Biochemist: The target is a DUF6176 family protein from Vibrio.

Target sequence: MEVAAGLIKLQTSHQETLAEWQQRMNESVEQVTASLKNEQVMVESWFKLEIESNSYLLWYMRAESLEKAVQAFQASTAEIDIFHMQSIVKMAEGSEQIFAQPLLDFSA

Starting binder: SSIEEAFRVYWIIFLIEVKDPELFEKLVKEAAKKGSKGEVIALLRKFAKEHNISVSEDTLEKAYEVLKKIAKKEEEEEEQ

Modelled complex:
Amino acid sequence: MEVAAGLIKLQTSHQETLAEWQQRMNESVEQVTASLKNEQVMVESWFKLEIESNSYLLWYMRAESLEKAVQAFQASTAEIDIFHMQSIVKMAEGSEQIFAQPLLDFSA
Amino acid sequence: SSIEEAFRVYWIIFLIEVKDPELFEKLVKEAAKKGSKGEVIALLRKFAKEHNISVSEDTLEKAYEVLKKIAKKEEEEEEQ
Repeated sequence: MEVAAGLIKLQTSHQETLAEWQQRMNESVEQVTASLKNEQVMVESWFKLEIESNSYLLWYMRAESLEKAVQAFQASTAEIDIFHMQSIVKMAEGSEQIFAQPLLDFSA
Repeated sequence: SSIEEAFRVYWIIFLIEVKDPELFEKLVKEAAKKGSKGEVIALLRKFAKEHNISVSEDTLEKAYEVLKKIAKKEEEEEEQ
């Protein structure tokens, strides 16, 4: 079981795309759940946060294998996965991600 | 880490798929050809420059290897 987290900096004009993305993903729980099972992802969480004057998406994933999960996501033809990818890329500012260093990973 | 590196490589793939799907299709087709590494990496480097993406040559080489895997999988699916 592997965990990772990171930050994706958001473009200044991200708000409409973010709202549409959040709404569609929340309305599509069955499709999202099927995608996570195909990727062997146990948990995927997304947060928005502000650091000074910049907005970021914080993502967290827990999966059997994170490399295989991203490989399966890239290969997916499911409409919800394509929509997710397109939304994230559209909102992102630039190419850089900030990756967290995993320190502790507990579960009950 | 290898996980971070994999995500950086796939992030470039996602950027190309979304921003220039015709280039993505060309890259996959070129990656299927023997001796294509130099040409595929040159196309990846050009995309990165045009989009102000700061990437290492090592990351570009790994992106080429991912494109080869994608191309091989597509060929196997066509044979079935």

Structural biologist: All structures and effects on binding here are computed, not measured experimentally.

Biochemist: The starting binder is the first template. Its F14, on helix 1, packs against the target's V70, F73, Q74 and M85. What's F14G likely to do to binding?

Structural biologist: Likely diminish it greatly, and the mutant has no reliable docked position. Glycine removes the whole ring and favors helices poorly, so it probably leaves a cavity in a less stable interface.

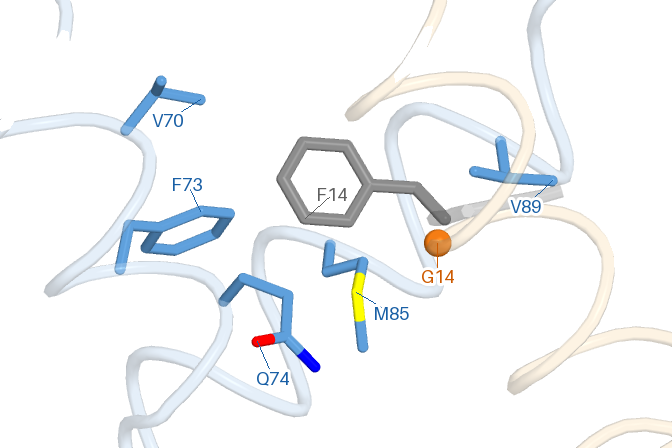
F14G overlaid on the template's pose near target V70, F73, Q74 and M85, with the old side chain gray, the new residue orange and target residues blue. Each close-up shows one of several predicted models, with close polar atoms joined by dashes; the text follows the consensus of the predictions, so the two can differ.

Biochemist: In the binder, E4 touches target F99, F7 lies against target W59, M61, L66, V70 and F99, and loop residue S54 grazes target E96. Is E4R+F7E+S54A predicted to improve on the template?

Structural biologist: No, it's a large step backward, with no dependable placement on the target. Putting glutamate's charge among hydrophobic residues is my main suspect, but this mutant doesn't separate the replacements.

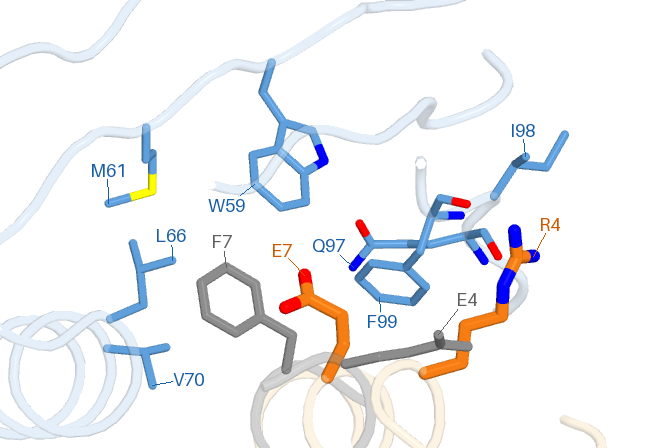
F7E and E4R overlaid on the template's pose near target W59, M61, L66, V70 and F99.

Biochemist: Binder I3, early in helix 1, contacts the target's E2 and L66. If I introduce I3L, does predicted binding go down?

Structural biologist: Yes, it drops sharply, and the docking becomes uncertain. Leucine is just as large and hydrophobic, so isoleucine's branching near the backbone may matter, though the contacts don't explain such a large loss.

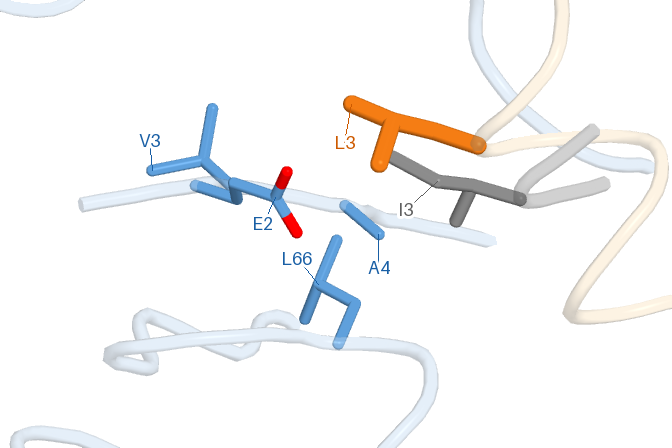
I3L beside target E2, V3, A4 and L66.

Biochemist: Back to binder F7, in the target's hydrophobic patch around W59 and F99. What's F7L alone likely to do?

Structural biologist: Likely enhance binding, and this mutant becomes the template. L7 keeps target V70 and F99 while giving up W59, M61 and L66, and binder W11 gains contact with target I8. The smaller side chain may let the helix settle better while keeping the site nonpolar.

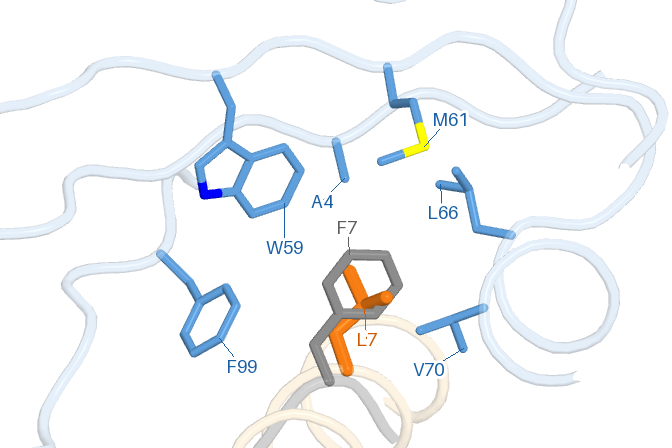
F7L among target W59, M61, L66, V70 and F99.

Biochemist: Binder Y10 rests on a target helix, at V70, Q71 and Q74. Is Y10W a predicted improvement?

Structural biologist: No, a major setback, leaving no convincing bound arrangement. Tryptophan is still aromatic, but its wider double ring may not fit where tyrosine lies.

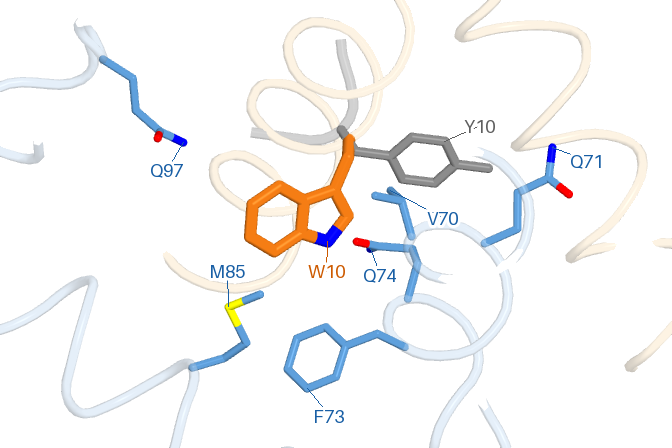
Y10W near target V70, Q71, F73 and Q74.

Biochemist: On the binder's helix 4, I70 packs against target Q74. If I introduce I70R, does modelled binding fall?

Structural biologist: Yes, steeply. R70 only brushes Q74, while binder I13 now packs there. A long, flexible, charged side chain probably covers that glutamine less well than compact isoleucine.

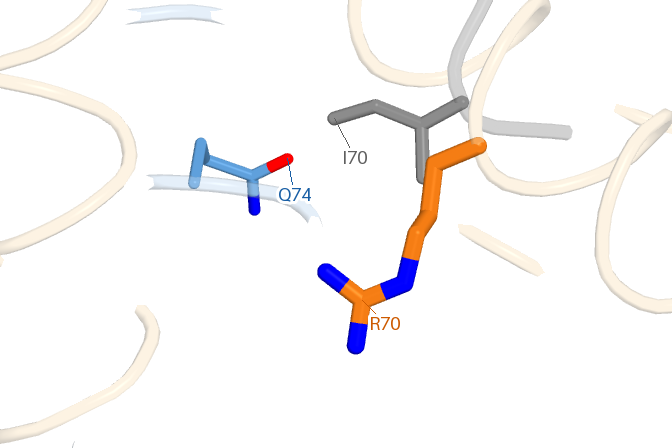
I70R beside target Q74.

Biochemist: Binder E25, on helix 2, and E74, on helix 4, have no lasting target contact, and K69, also on helix 4, skims target E67 and Q71. What's E25K+K69R+E74L likely to do?

Structural biologist: Likely weaken binding a great deal. K25 and L74 stay off the target, R69 just reaches Q71, and binder W11 loses contact with target Q97. That hardly explains the size of the loss. Removing both glutamates shifts the binder's charge and might disturb its own helices.

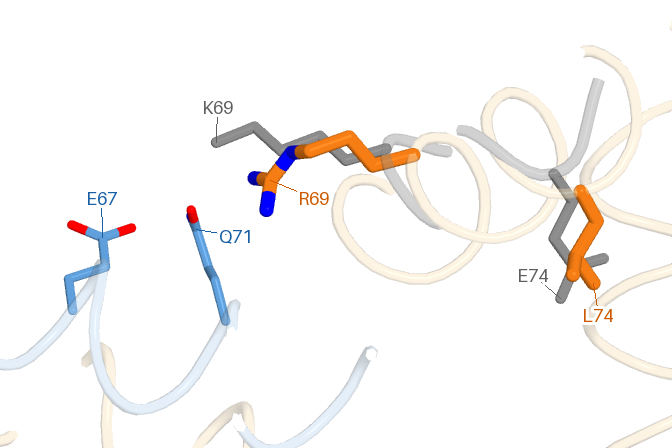
K69R and E74L, with target E67 and Q71.

Biochemist: Take K69 alone, with its light touch on target E67 and Q71. Is K69R predicted to beat the template?

Structural biologist: No, they're roughly equal, so lysine stays. R69 grazes E67 and keeps the positive charge. This suggests the previous loss involves E25K, E74L or the combination.

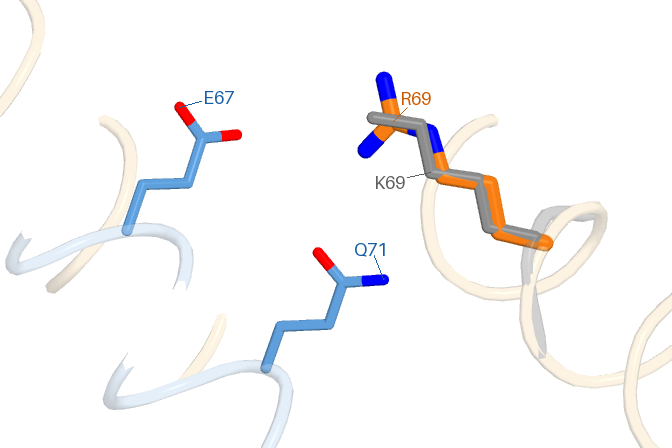
K69R near target E67 and Q71.

Biochemist: Along the binder's helix 1, A6 touches target E67, E17 hydrogen-bonds to target Q74 and packs on M85, and K19 lies against target V89. If I introduce A6V+E17L+K19R, does predicted binding go down?

Structural biologist: No, it goes up, and all three enter the template. V6 still touches E67. L17 gives up the hydrogen bond but offers M85 a nonpolar partner. R19 hydrogen-bonds to a target loop, at S95 and the backbone of G94. Binder H51 also gains a backbone hydrogen bond to S95, while L7 loses target V70. Better packing and loop anchoring could both help, but I can't credit any single replacement.

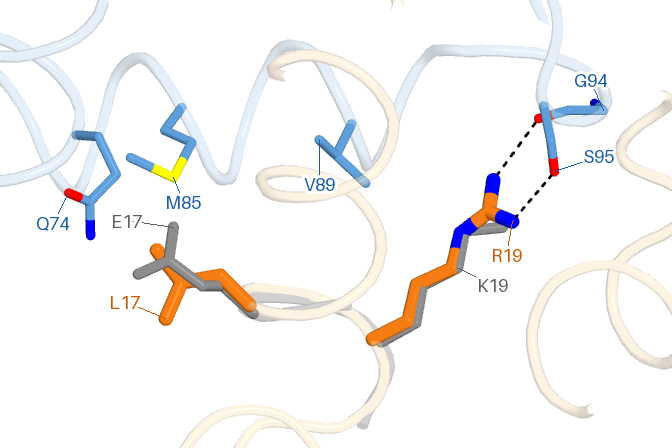
K19R and E17L with target Q74, M85, V89, G94 and S95.

Biochemist: Binder I3 contacts target E2 and L66, R19 holds target G94 and S95, and I70 covers target Q74. What's I3Y+R19E+I70N likely to do?

Structural biologist: Likely reduce binding severely. Y3 keeps L66 but trades E2 for target P102, E19 only skims target V89, and N70 hydrogen-bonds to Q74. Binder W11 shifts from target I8 and Q97 toward S95, and H51 loses its bond to S95. Glutamate can't donate hydrogen bonds as arginine does, which may loosen the hold on the loop, though the other replacements could matter as much.

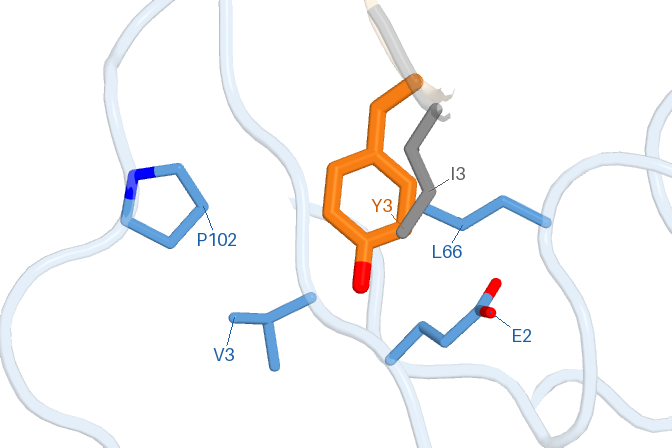
I3Y near target E2, V3, L66 and P102.

Biochemist: Binder R8 packs on target F99, L15 on target V89 and S95, and K69 now forms a salt bridge with target E67. Is R8K+L15M+K69R a predicted improvement on the template?

Structural biologist: No, a step backward. K8 keeps F99, M15 keeps only V89, and R69 drops the salt bridge and grazes target Q71. Binder W11 loses V89, and R19 swaps its bonds with G94 and S95 for one to the backbone of target A92. These conservative replacements seem collectively to unsettle the fit around the loop.

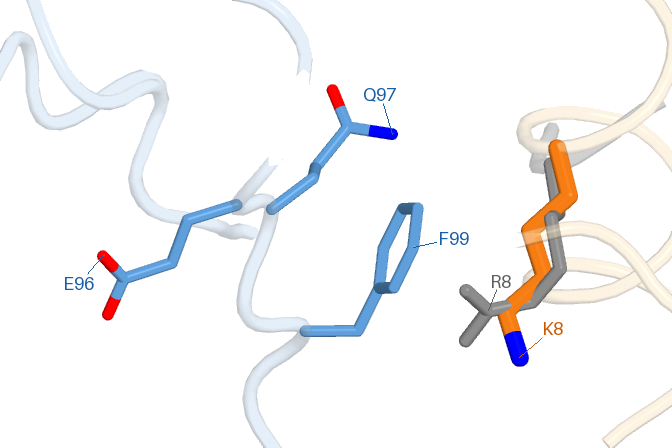
R8K beside target E96, Q97 and F99.

Biochemist: Binder I13 brushes target Q74, V18 nestles against target M85, Q86 and V89, and loop residue I53 touches target S95. If I introduce I13N+V18S+I53K, does computed binding drop?

Structural biologist: Yes, drastically, and no trustworthy complex emerges. Each replacement turns a hydrophobic side chain polar. Losing valine's packing may hurt most, but the binder's own fold could suffer too.

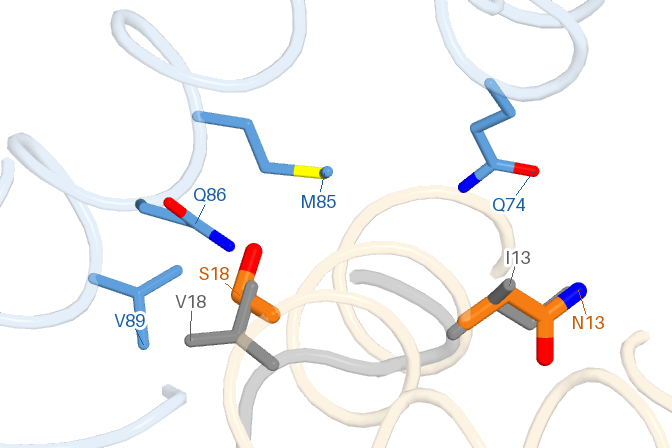
V18S and I13N near target Q74, M85, Q86 and V89.

Biochemist: Binder I3 meets target E2 and L66, L7 meets target F99, and Y10 meets target V70, Q71 and Q74. What's I3D+L7V+Y10P likely to do?

Structural biologist: Likely diminish binding greatly, with the binder's position left unresolved. Aspartate brings a negative charge near E2, valine has less reach, and proline removes the ring and tends to break helices. Any of these could contribute.

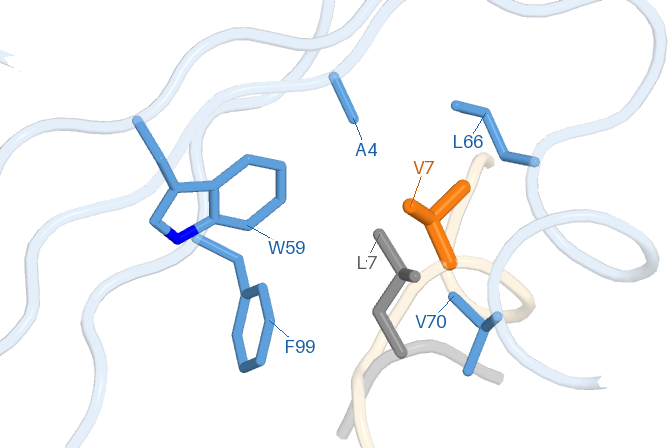
L7V near target W59, L66, V70 and F99.

Biochemist: With binder K69 salt-bridged to target E67 in this template, is K69R alone predicted to be an improvement?

Structural biologist: No, about equal, and the template stands. R69 loses the bridge and only brushes target Q71, so that charge pair apparently adds little. The loss with R8K+L15M+K69R therefore probably involves the helix 1 replacements.

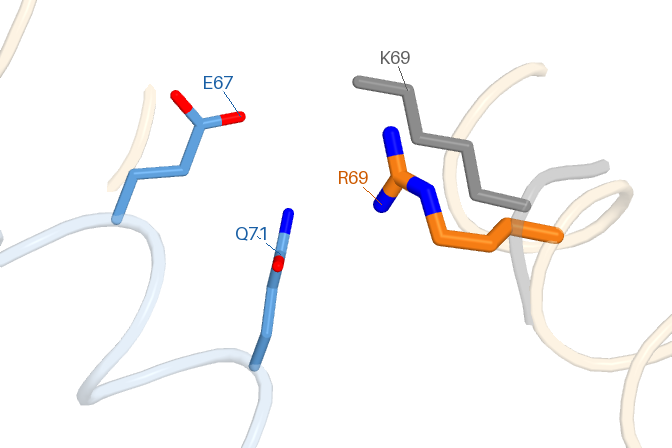
K69R alongside target E67 and Q71.

Biochemist: Binder Y10 still spans target V70, Q71 and Q74. If I introduce Y10T, does predicted binding go down?

Structural biologist: Yes, by a lot. T10 touches V70 and Q74 and even hydrogen-bonds to Q74, but misses Q71. Binder V6 gains V70, while I3, L15 and I70 lose target E2, V89 and Q74, respectively. The hydrogen bond apparently can't replace the ring's broad packing. Since tryptophan also fares badly, the site seems to suit tyrosine's particular size and shape.

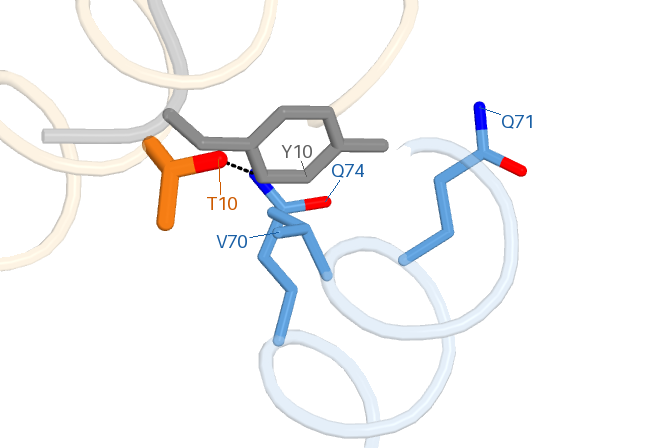
Y10T against target V70, Q71 and Q74.

Biochemist: Binder I70 packs on target Q74 in this template too. What's I70R likely to do here?

Structural biologist: Likely diminish binding, clearly though less severely than before. Again R70 hardly meets Q74 and binder I13 packs there instead, and now L15 loses target V89. Both templates seem to prefer isoleucine's compact surface.

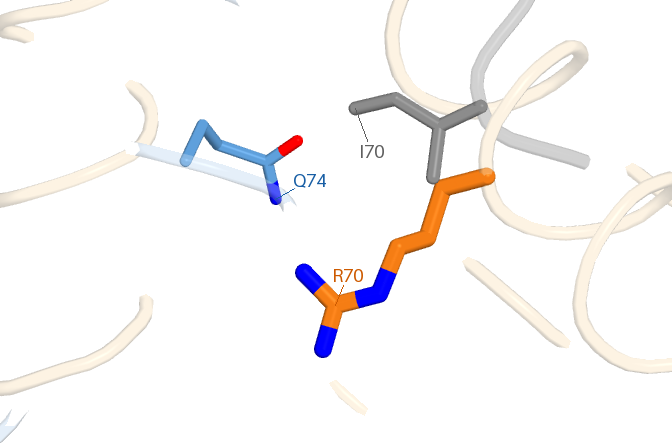
I70R next to target Q74.

Biochemist: Which design is best overall?

Structural biologist: The one carrying A6V+F7L+E17L+K19R. It is predicted to bind far better than the starting design, with a confidently modelled interface.

Final binder: SSIEEVLRVYWIIFLILVRDPELFEKLVKEAAKKGSKGEVIALLRKFAKEHNISVSEDTLEKAYEVLKKIAKKEEEEEEQ

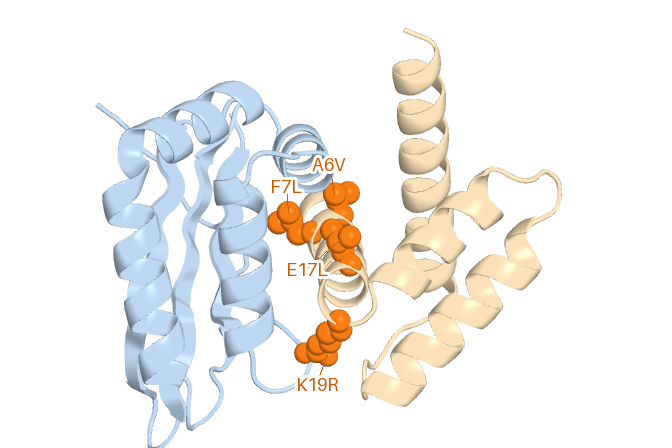
The whole final complex, with the target pale blue, the binder pale orange and side chains that differ from the start as orange spheres.

Biochemist: So what does this target want from a binder?

Structural biologist: The predictions favor a largely hydrophobic face on helix 1. They favor isoleucine at binder position 3 against target L66, leucine over phenylalanine at 7 against F99, tyrosine at 10 across V70, Q71 and Q74, and phenylalanine at 14 between V70, F73 and M85. Binder W11, never replaced, packs among target I8, I88, V89 and A92 and hydrogen-bonds to the backbone of S95. Binder L15 and V18 cover target V89, and I70 adds compact packing on target Q74.

As a group, valine at binder position 6, leucine at 17 and arginine at 19 are favored, with the arginine bonding to the target's G94 and S95. Position 69 accepts lysine or arginine.

The predictions argue against stripping the ring from 14, swapping tyrosine 10 for tryptophan or threonine, and putting leucine at 3 or arginine at 70. Polar replacements on the hydrophobic face also look unfavorable, though that evidence comes mostly from combined mutants. Even residues away from the target, such as binder E25 and E74, may not be free to change.